# Tuning a minibinder against a Post-SET domain-containing protein

The target is a Post-SET domain-containing protein from Bacteroidota.

Target sequence: MEKTLDTINIELKVYAVLSEPDNIWMQGDIEIFINGEKPYNEGDIIDSYILQESLIKNGSYFIFSCSCGIPQCSGWLKGINVTHTTNTITWEDLNHNKIWNFEKSKIEQDLKNINEEVKIFKQYFAGKKIEYVGCGYNL

Starting binder: GKISIEKVKLRIKKKGIRVFLFKEELDDDDDDERYRIPLIVIDPDGKAKFYEKEVSDDDPIEIPKDEDEIRSLIKSFEDDAELIIN

The two are predicted to dock like this:
Amino acid sequence: MEKTLDTINIELKVYAVLSEPDNIWMQGDIEIFINGEKPYNEGDIIDSYILQESLIKNGSYFIFSCSCGIPQCSGWLKGINVTHTTNTITWEDLNHNKIWNFEKSKIEQDLKNINEEVKIFKQYFAGKKIEYVGCGYNL
Amino acid sequence: GKISIEKVKLRIKKKGIRVFLFKEELDDDDDDERYRIPLIVIDPDGKAKFYEKEVSDDDPIEIPKDEDEIRSLIKSFEDDAELIIN
């Protein structure tokens, strides 16, 4: 079923983490907004490797997961069904009866921007002797 | 010493320029209430410029609400802030 394109924004969230006095690092996580809202629960995480794999071929992908690393713990019983056309990507979330149709290039550009930002922030905070952790799985 | 760093993401959508504002507390005793404000501007080619400005609670940096205020913020940092070159 064809419908108008939905708006997706994929962004890098960067924040400081303090584990001990004098032990601070910068943490980078991916956030996804569809039509201005997060399509996952507060506390859920985005698996950036699976997200990138979903851009290559059709399939079922656990893009969203519980912070523990097990998707089912946060109610993700089925992966997101991802279907490609030439210029669009369709995400079907059977867990919540949602379907979205995105411009593929928007996602690709957002991920390219995130990769640039991670390299820039790693360089900047390294100059302050602050380690940057997170989205390093992509780098 | 205690450091807290916050990120505020700003974007100039029309030109593909991305702007990030951070806030770094410089002092862990809290009576000074001074902050280092990094501004990172990424051009459409992915090249970054880094600026830093020190501020106090008496003269805080206001978070811009729209593209015109973001442009003014960048101009203010270009005029008054230290350019950091790595």

Every structure and binding outcome here is computed rather than measured.

## 1. Ile3 and Phe22

Would changing the binder's isoleucine 3 to glutamate and phenylalanine 22 to tyrosine loosen its predicted grip? Yes, sharply, and no reliable complex emerges.

In the parent sequence, Phe22 sits on the second strand against the target's Val14, Phe121 and Phe125, a greasy patch that may not welcome a hydroxyl. Loop residue Ile3 only grazes the target's Ile24, but its new charge could also matter.

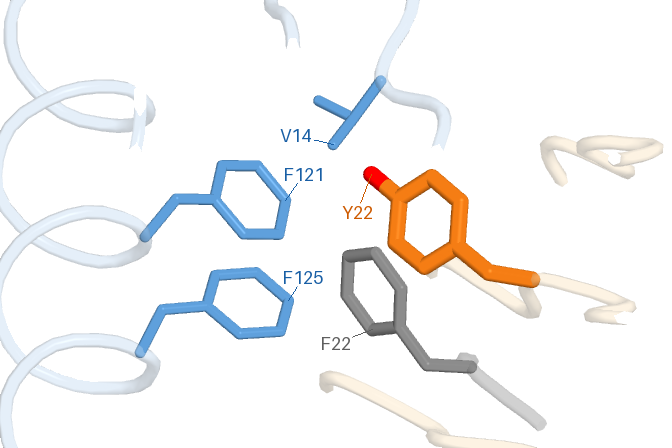
Phenylalanine 22 to tyrosine near Val14, Phe121 and Phe125, with the old side chain gray, the new one orange and target residues blue. In every panel, a dashed line is a polar contact in that particular model; some don't hold up in repeat predictions, and the text doesn't count them.

## 2. Leu10 and Phe50

How is predicted binding affected by leucine 10 to lysine and phenylalanine 50 to alanine? Positively, and this mutant becomes the parent sequence.

Position 10 has no lasting target contact either way. On the fourth strand, Phe50 touches the target's Ile120 and Tyr124, while alanine keeps only Tyr124. Removing the ring may let neighbors settle closer: the binder's Ile42, Glu52 and Ile85 gain packing against Glu117, Tyr124 and Gln123, respectively.

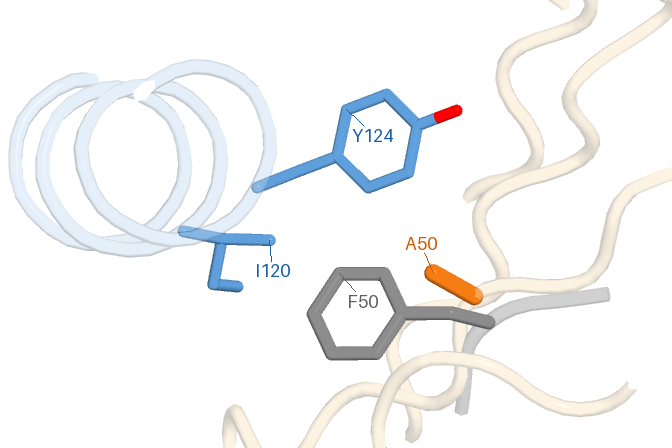
Phenylalanine 50 to alanine beside target Ile120 and Tyr124.

## 3. Arg18 and Phe22

Do arginine 18 to glycine and phenylalanine 22 to tyrosine push predicted affinity up or down? Far down, with no dependable pose.

Arg18, on the second strand, hydrogen-bonds to the backbone of the target's Asn113 and forms salt bridges with Glu116 and Glu117. Glycine has no side chain for either job. Tyr22 is suspect again, though still not tested alone.

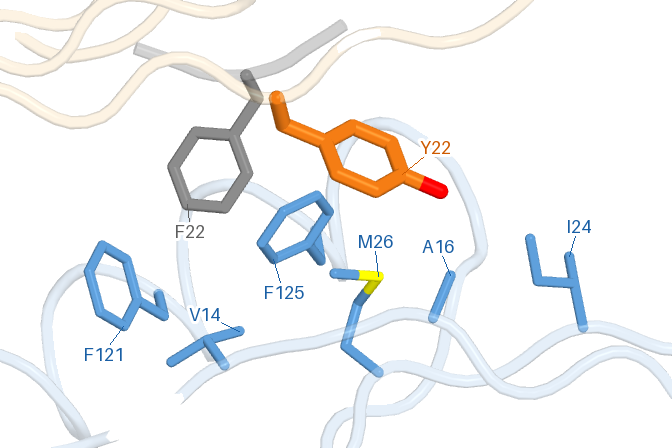
Phenylalanine 22 to tyrosine, laid onto the earlier design's pose near target Val14, Phe121 and Phe125.

## 4. Lys9 and Phe20

With lysine 9 to arginine and phenylalanine 20 to leucine, where does the mutant land against the parent sequence? Far below it, without a trustworthy modelled complex.

Lys9 forms a salt bridge with the target's Glu117, and Phe20 lies against Glu117 and Phe121. Arginine keeps the charge, so losing the flat ring seems the likelier problem.

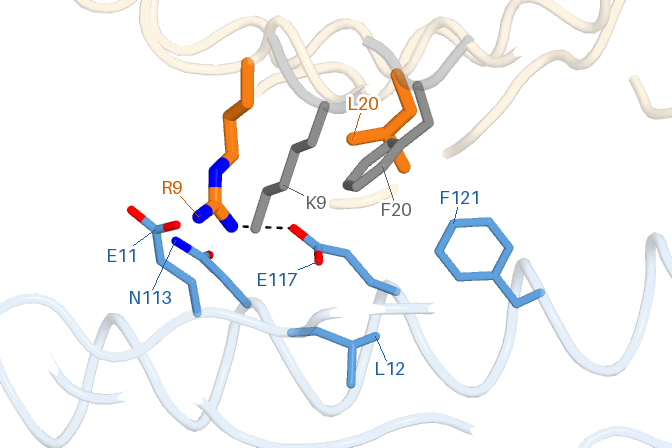
Phenylalanine 20 to leucine and lysine 9 to arginine near target Glu117 and Phe121.

## 5. Ile5 and Lys15

Would isoleucine 5 to phenylalanine and lysine 15 to asparagine weaken the modelled hold? No, it tightens, and both substitutions carry forward.

From the first strand, Ile5 touches the target's Met26. Phenylalanine also reaches Tyr15 and Phe125, plausibly filling a hydrophobic patch more completely. The binder's loop position 15 makes no sustained contact before or after.

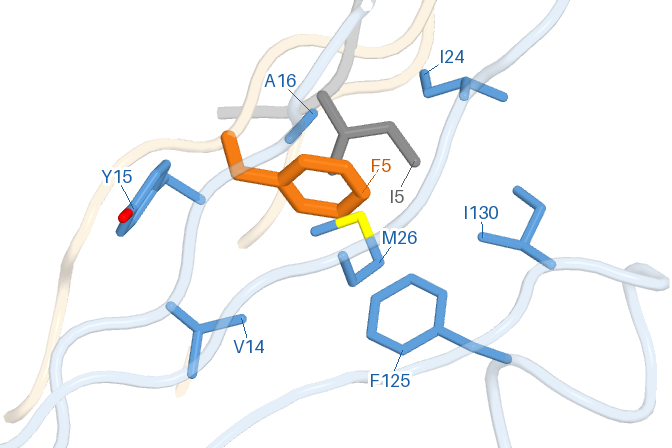
Isoleucine 5 to phenylalanine among target Tyr15, Met26 and Phe125.

## 6. Arg11 and Phe20

What do arginine 11 to isoleucine and phenylalanine 20 to tyrosine do to predicted binding? Very little, so the parent sequence stays.

Tyr20 preserves the ring's packing and adds a hydrogen bond to the target's Glu117. Meanwhile, the binder's Ile42 loses Glu117, and position 11 gives up a faint touch on the target's Asn113. Gains and losses may cancel.

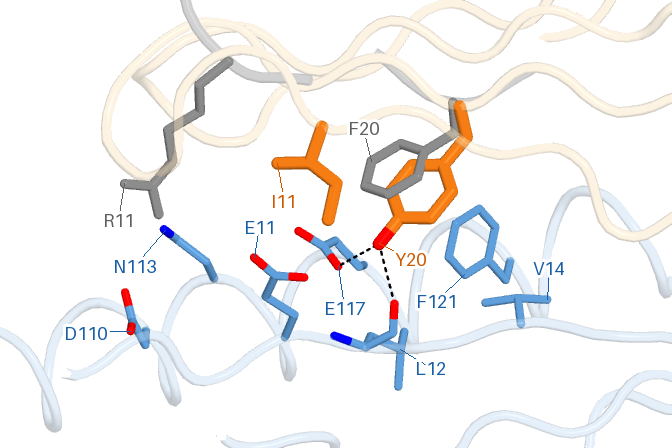
Phenylalanine 20 to tyrosine and arginine 11 to isoleucine near target Asn113, Glu117 and Phe121.

## 7. Arg36, Pro38 and Lys53

Which way do arginine 36 to leucine, proline 38 to alanine and lysine 53 to isoleucine move expected affinity? Neither way, it seems, and none is kept.

On the third strand, Leu36 removes a positive charge near the target's Lys128 but only brushes that residue. Ala38 rests on the target's Tyr124 as proline does, and position 53 stays off the interface. Relieving the apparent repulsion brings no visible reward.

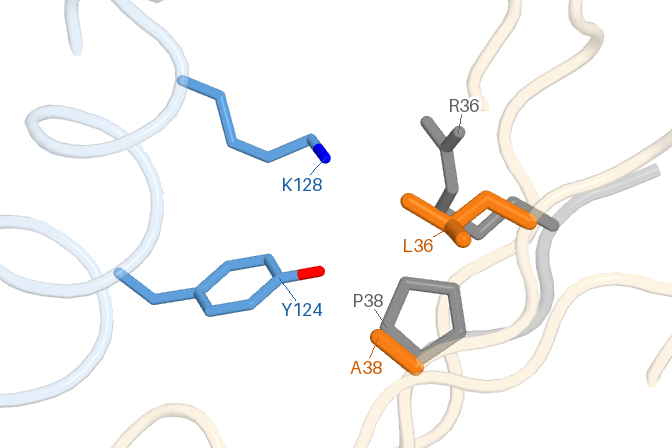
Proline 38 to alanine and arginine 36 to leucine near target Tyr124 and Lys128.

## 8. Phe22 and Gly46

How do phenylalanine 22 to isoleucine and glycine 46 to tyrosine compare with the parent sequence? They fall far below it, and the predicted pose becomes uncertain.

Isoleucine is hydrophobic but may not span the target's Val14, Phe121 and Phe125 as the ring does. Gly46, on the fourth strand, skims the target's Glu116 and Ile120, where tyrosine could cause crowding.

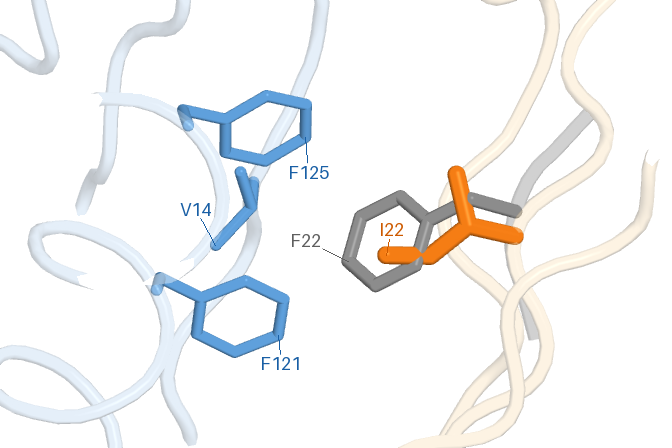
Phenylalanine 22 to isoleucine near target Val14, Phe121 and Phe125.

## 9. Phe5, Ile40 and Ile85

Would phenylalanine 5 to leucine, isoleucine 40 to tryptophan and isoleucine 85 to leucine cost the binder grip? Yes, a great deal in the prediction.

Leu5 keeps the target's Met26 but loses Tyr15 and Phe125, supporting the case for a ring here. Trp40 adds the target's Ile120 to its contacts with Phe121 and Tyr124, yet its bulk may displace neighbors. The binder's Ile42 loses Glu117, and Leu85 only grazes Ile120 and Gln123.

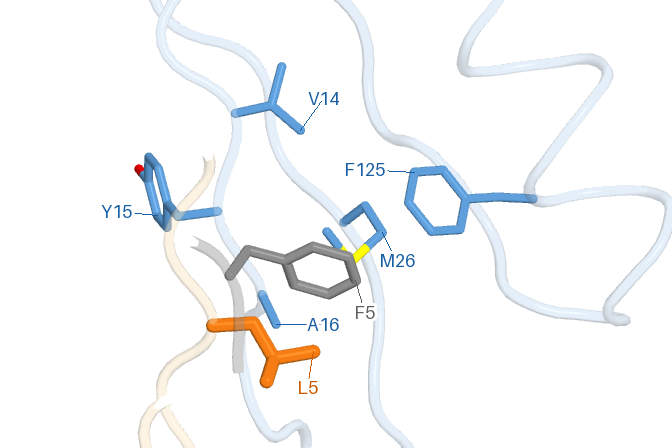
Phenylalanine 5 to leucine near target Tyr15, Met26 and Phe125.

## 10. Pro60 and Ile85

How does modelled binding respond to proline 60 to aspartate and isoleucine 85 to leucine? It doesn't, really, and the parent sequence stands.

Loop position 60 has no stable target contact. On the fifth strand, Leu85 keeps the target's Gln123 and loses Tyr124. Since that is tolerated here, positions 5 and 40 probably account for most of the previous drop.

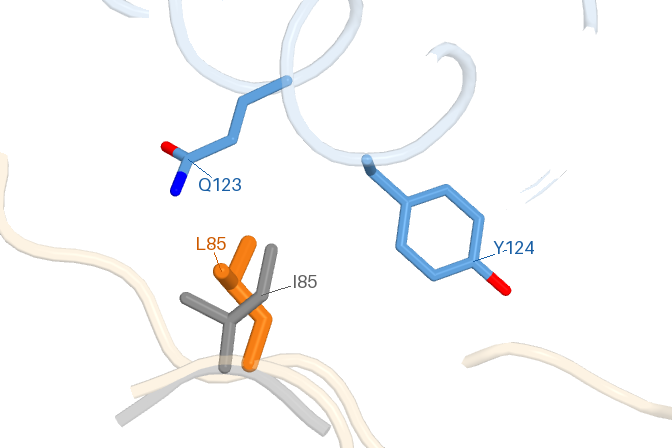
Isoleucine 85 to leucine beside target Gln123 and Tyr124.

## 11. Pro38 and Gly46

Do proline 38 to phenylalanine and glycine 46 to tyrosine raise or lower predicted affinity? They lower it greatly.

Both add contacts. Phe38 reaches the target's Lys128 as well as Tyr124, while Tyr46 hydrogen-bonds to Gln109 and Asn113 and leans on Lys112 and Glu116. But the binder's Arg18 loses its Asn113 hydrogen bond and Glu116 salt bridge, and its Glu24 loses the Lys128 salt bridge. The rings seem to displace more valuable interactions.

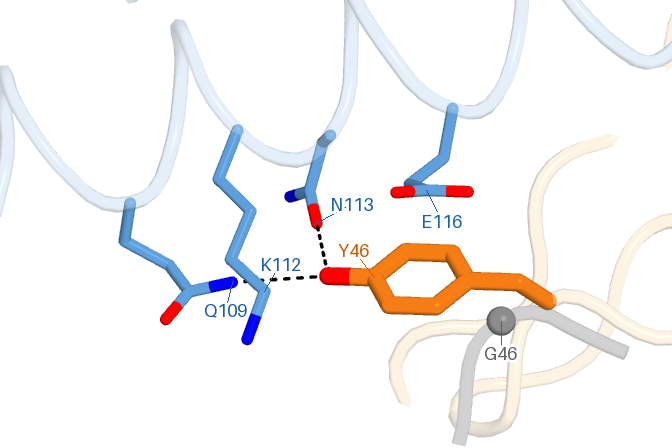
Glycine 46 to tyrosine among target Gln109, Lys112, Asn113 and Glu116.

## 12. Ile42 and Glu52

Where do isoleucine 42 to tyrosine and glutamate 52 to aspartate place the binder? Far below the parent sequence, with no convincing computed pose.

Ile42 fits against the target's Glu117 and Ile120, where tyrosine may be too large. Glu52 hydrogen-bonds to the target's Tyr124 and pairs with Lys128, and the shorter aspartate may not reach them.

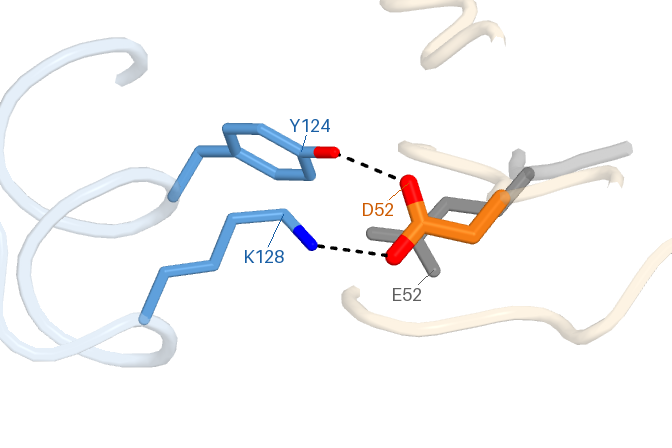
Glutamate 52 to aspartate near target Tyr124 and Lys128.

## 13. Arg18 and Gly46

Would arginine 18 to glutamine and glycine 46 to asparagine slacken the predicted grip? Yes, severely, leaving the binder's placement unclear.

Glutamine can donate hydrogen bonds but cannot replace Arg18's salt bridges to the target's Glu116 and Glu117. Asn46 also puts a side chain beside that same helix, so either substitution could be responsible.

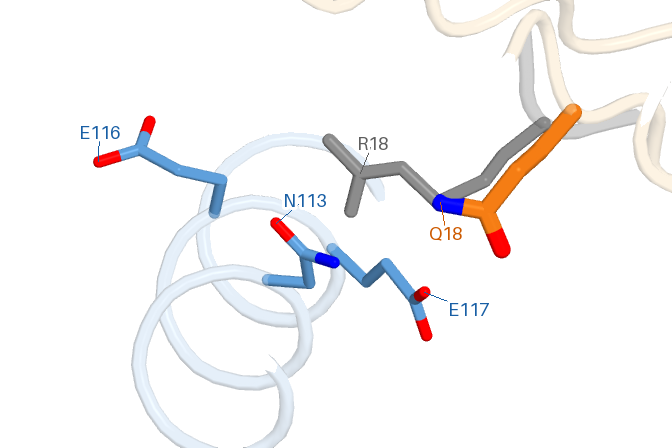
Arginine 18 to glutamine near target Asn113, Glu116 and Glu117.

## 14. Ile3, Lys7 and Lys14

What happens to predicted binding with isoleucine 3 to leucine, lysine 7 to tyrosine and lysine 14 to serine? It improves, giving a new parent sequence.

Lys7, on the first strand, only brushes the target's Leu12 and Lys13. Tyrosine settles against Val14 and Phe121, and this added hydrophobic packing is the likeliest explanation. Leu3 keeps the target's Ile24, and Ser14 stays clear. Elsewhere, the binder's Ile40 and Ile85 take over Ile120 from Ile42, and Ala50 leaves Tyr124.

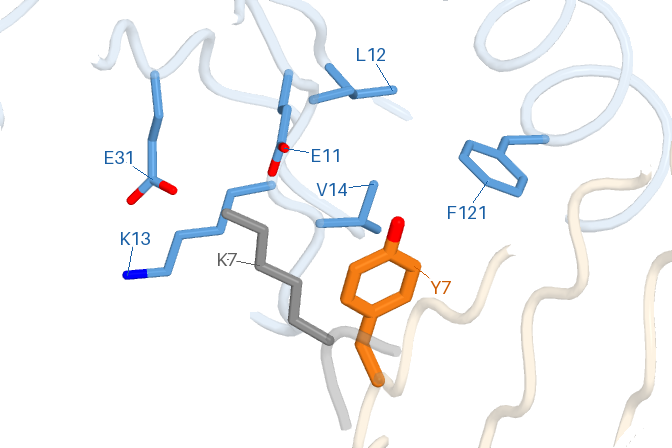
Lysine 7 to tyrosine near target Leu12, Lys13, Val14 and Phe121.

## 15. Ala48, Pro60 and Lys65

Do alanine 48 to glycine, proline 60 to glutamate and lysine 65 to leucine send expected affinity up or down? Steeply down, and no credible complex forms.

Only Ala48 has a regular target contact, with Ile120. Glycine removes that methyl group and may loosen the fourth strand. The two loop substitutions could affect the fold, which contacts cannot reveal.

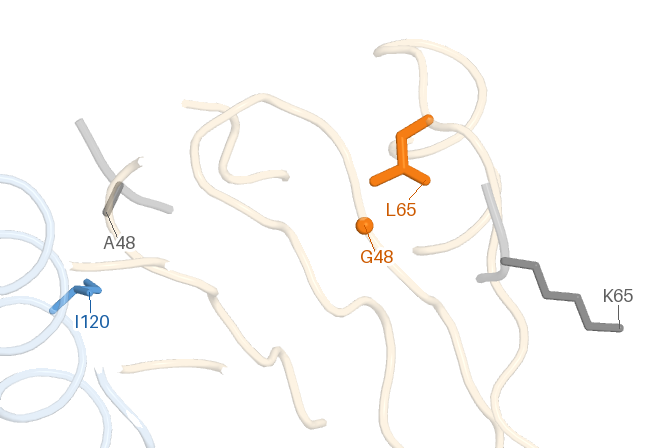
Alanine 48 to glycine and lysine 65 to leucine, laid onto the earlier design's pose with target Ile120.

## 16. Lys2 and Ser56

Where do lysine 2 to glycine and serine 56 to aspartate leave predicted binding? On par with the parent sequence, which is retained.

Neither position consistently touches the target before or after, which fits the neutral result.

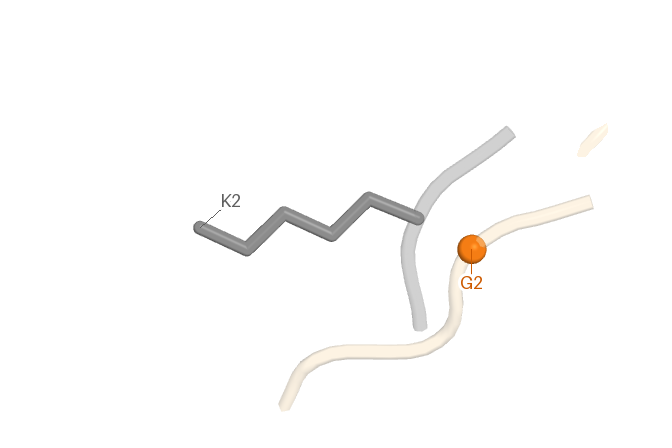
Lysine 2 to glycine, with no target residue close enough to draw.

## 17. Pro38 and Ile85

Would proline 38 to serine and isoleucine 85 to leucine loosen the modelled grip? Yes, plainly, so neither is kept.

Ser38 keeps touching the target's Tyr124 and adds a hydrogen bond, but Leu85 loses Ile120 and Tyr124, retaining only Gln123. The binder's Ile40 also loses Ile120, while Ile42 and Ala50 regain their earlier contacts. Leu85 is tolerated in mutant 10, so the cost may come from serine or from the changed parent sequence.

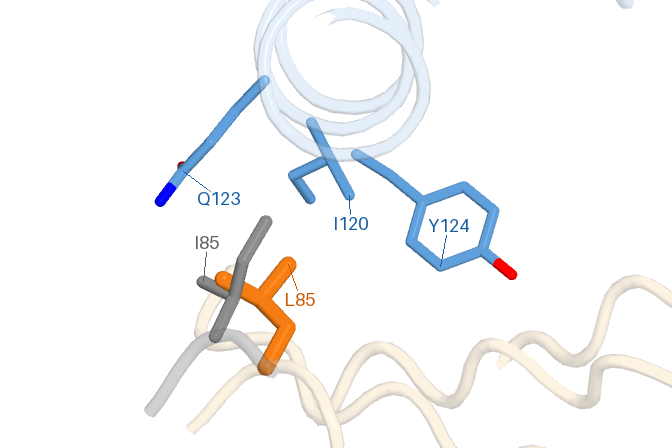
Isoleucine 85 to leucine near target Ile120, Gln123 and Tyr124.

## What this target wants

The best design is mutant 14, which includes the substitutions from mutants 2 and 5. Its predicted binding is far better than the starting binder's, with a confidently modelled interface.

Final sequence: GKLSFEYVKKRIKSNGIRVFLFKEELDDDDDDERYRIPLIVIDPDGKAKAYEKEVSDDDPIEIPKDEDEIRSLIKSFEDDAELIIN

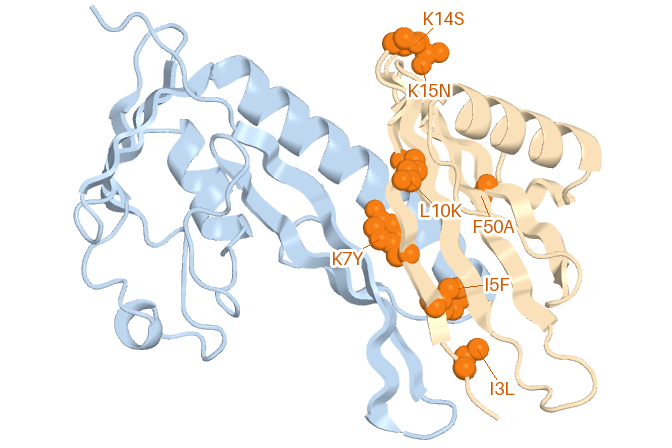
The final complex, with the target pale blue, the binder pale orange and side chains that differ from the start as orange spheres.

The predictions favor aromatic rings at binder positions 5, 7, 20 and 22, covering the target's hydrophobic patch around Val14, Met26, Phe121 and Phe125. Tyrosine suits position 7 and is tolerated at 20, while phenylalanine is the safer choice at 5 and 22.

Along the target's helix at Glu117, Ile120 and Tyr124, they favor compact nonpolar residues: Pro38, Ile40, Ile42, Ala48 and Ile85, with small Gly46 and Ala50 nearby. Complementary charges flank this core, with the binder's Lys9 and Arg18 facing the acidic Glu116 and Glu117, and its Glu24 and Glu52 facing Lys128.

They argue against shrinking the rings, removing Arg18's charge, shortening Glu52, trimming Ala48, or adding bulk at 38, 40, 42 and 46. Because the substitutions come in groups, each of these preferences remains an inference.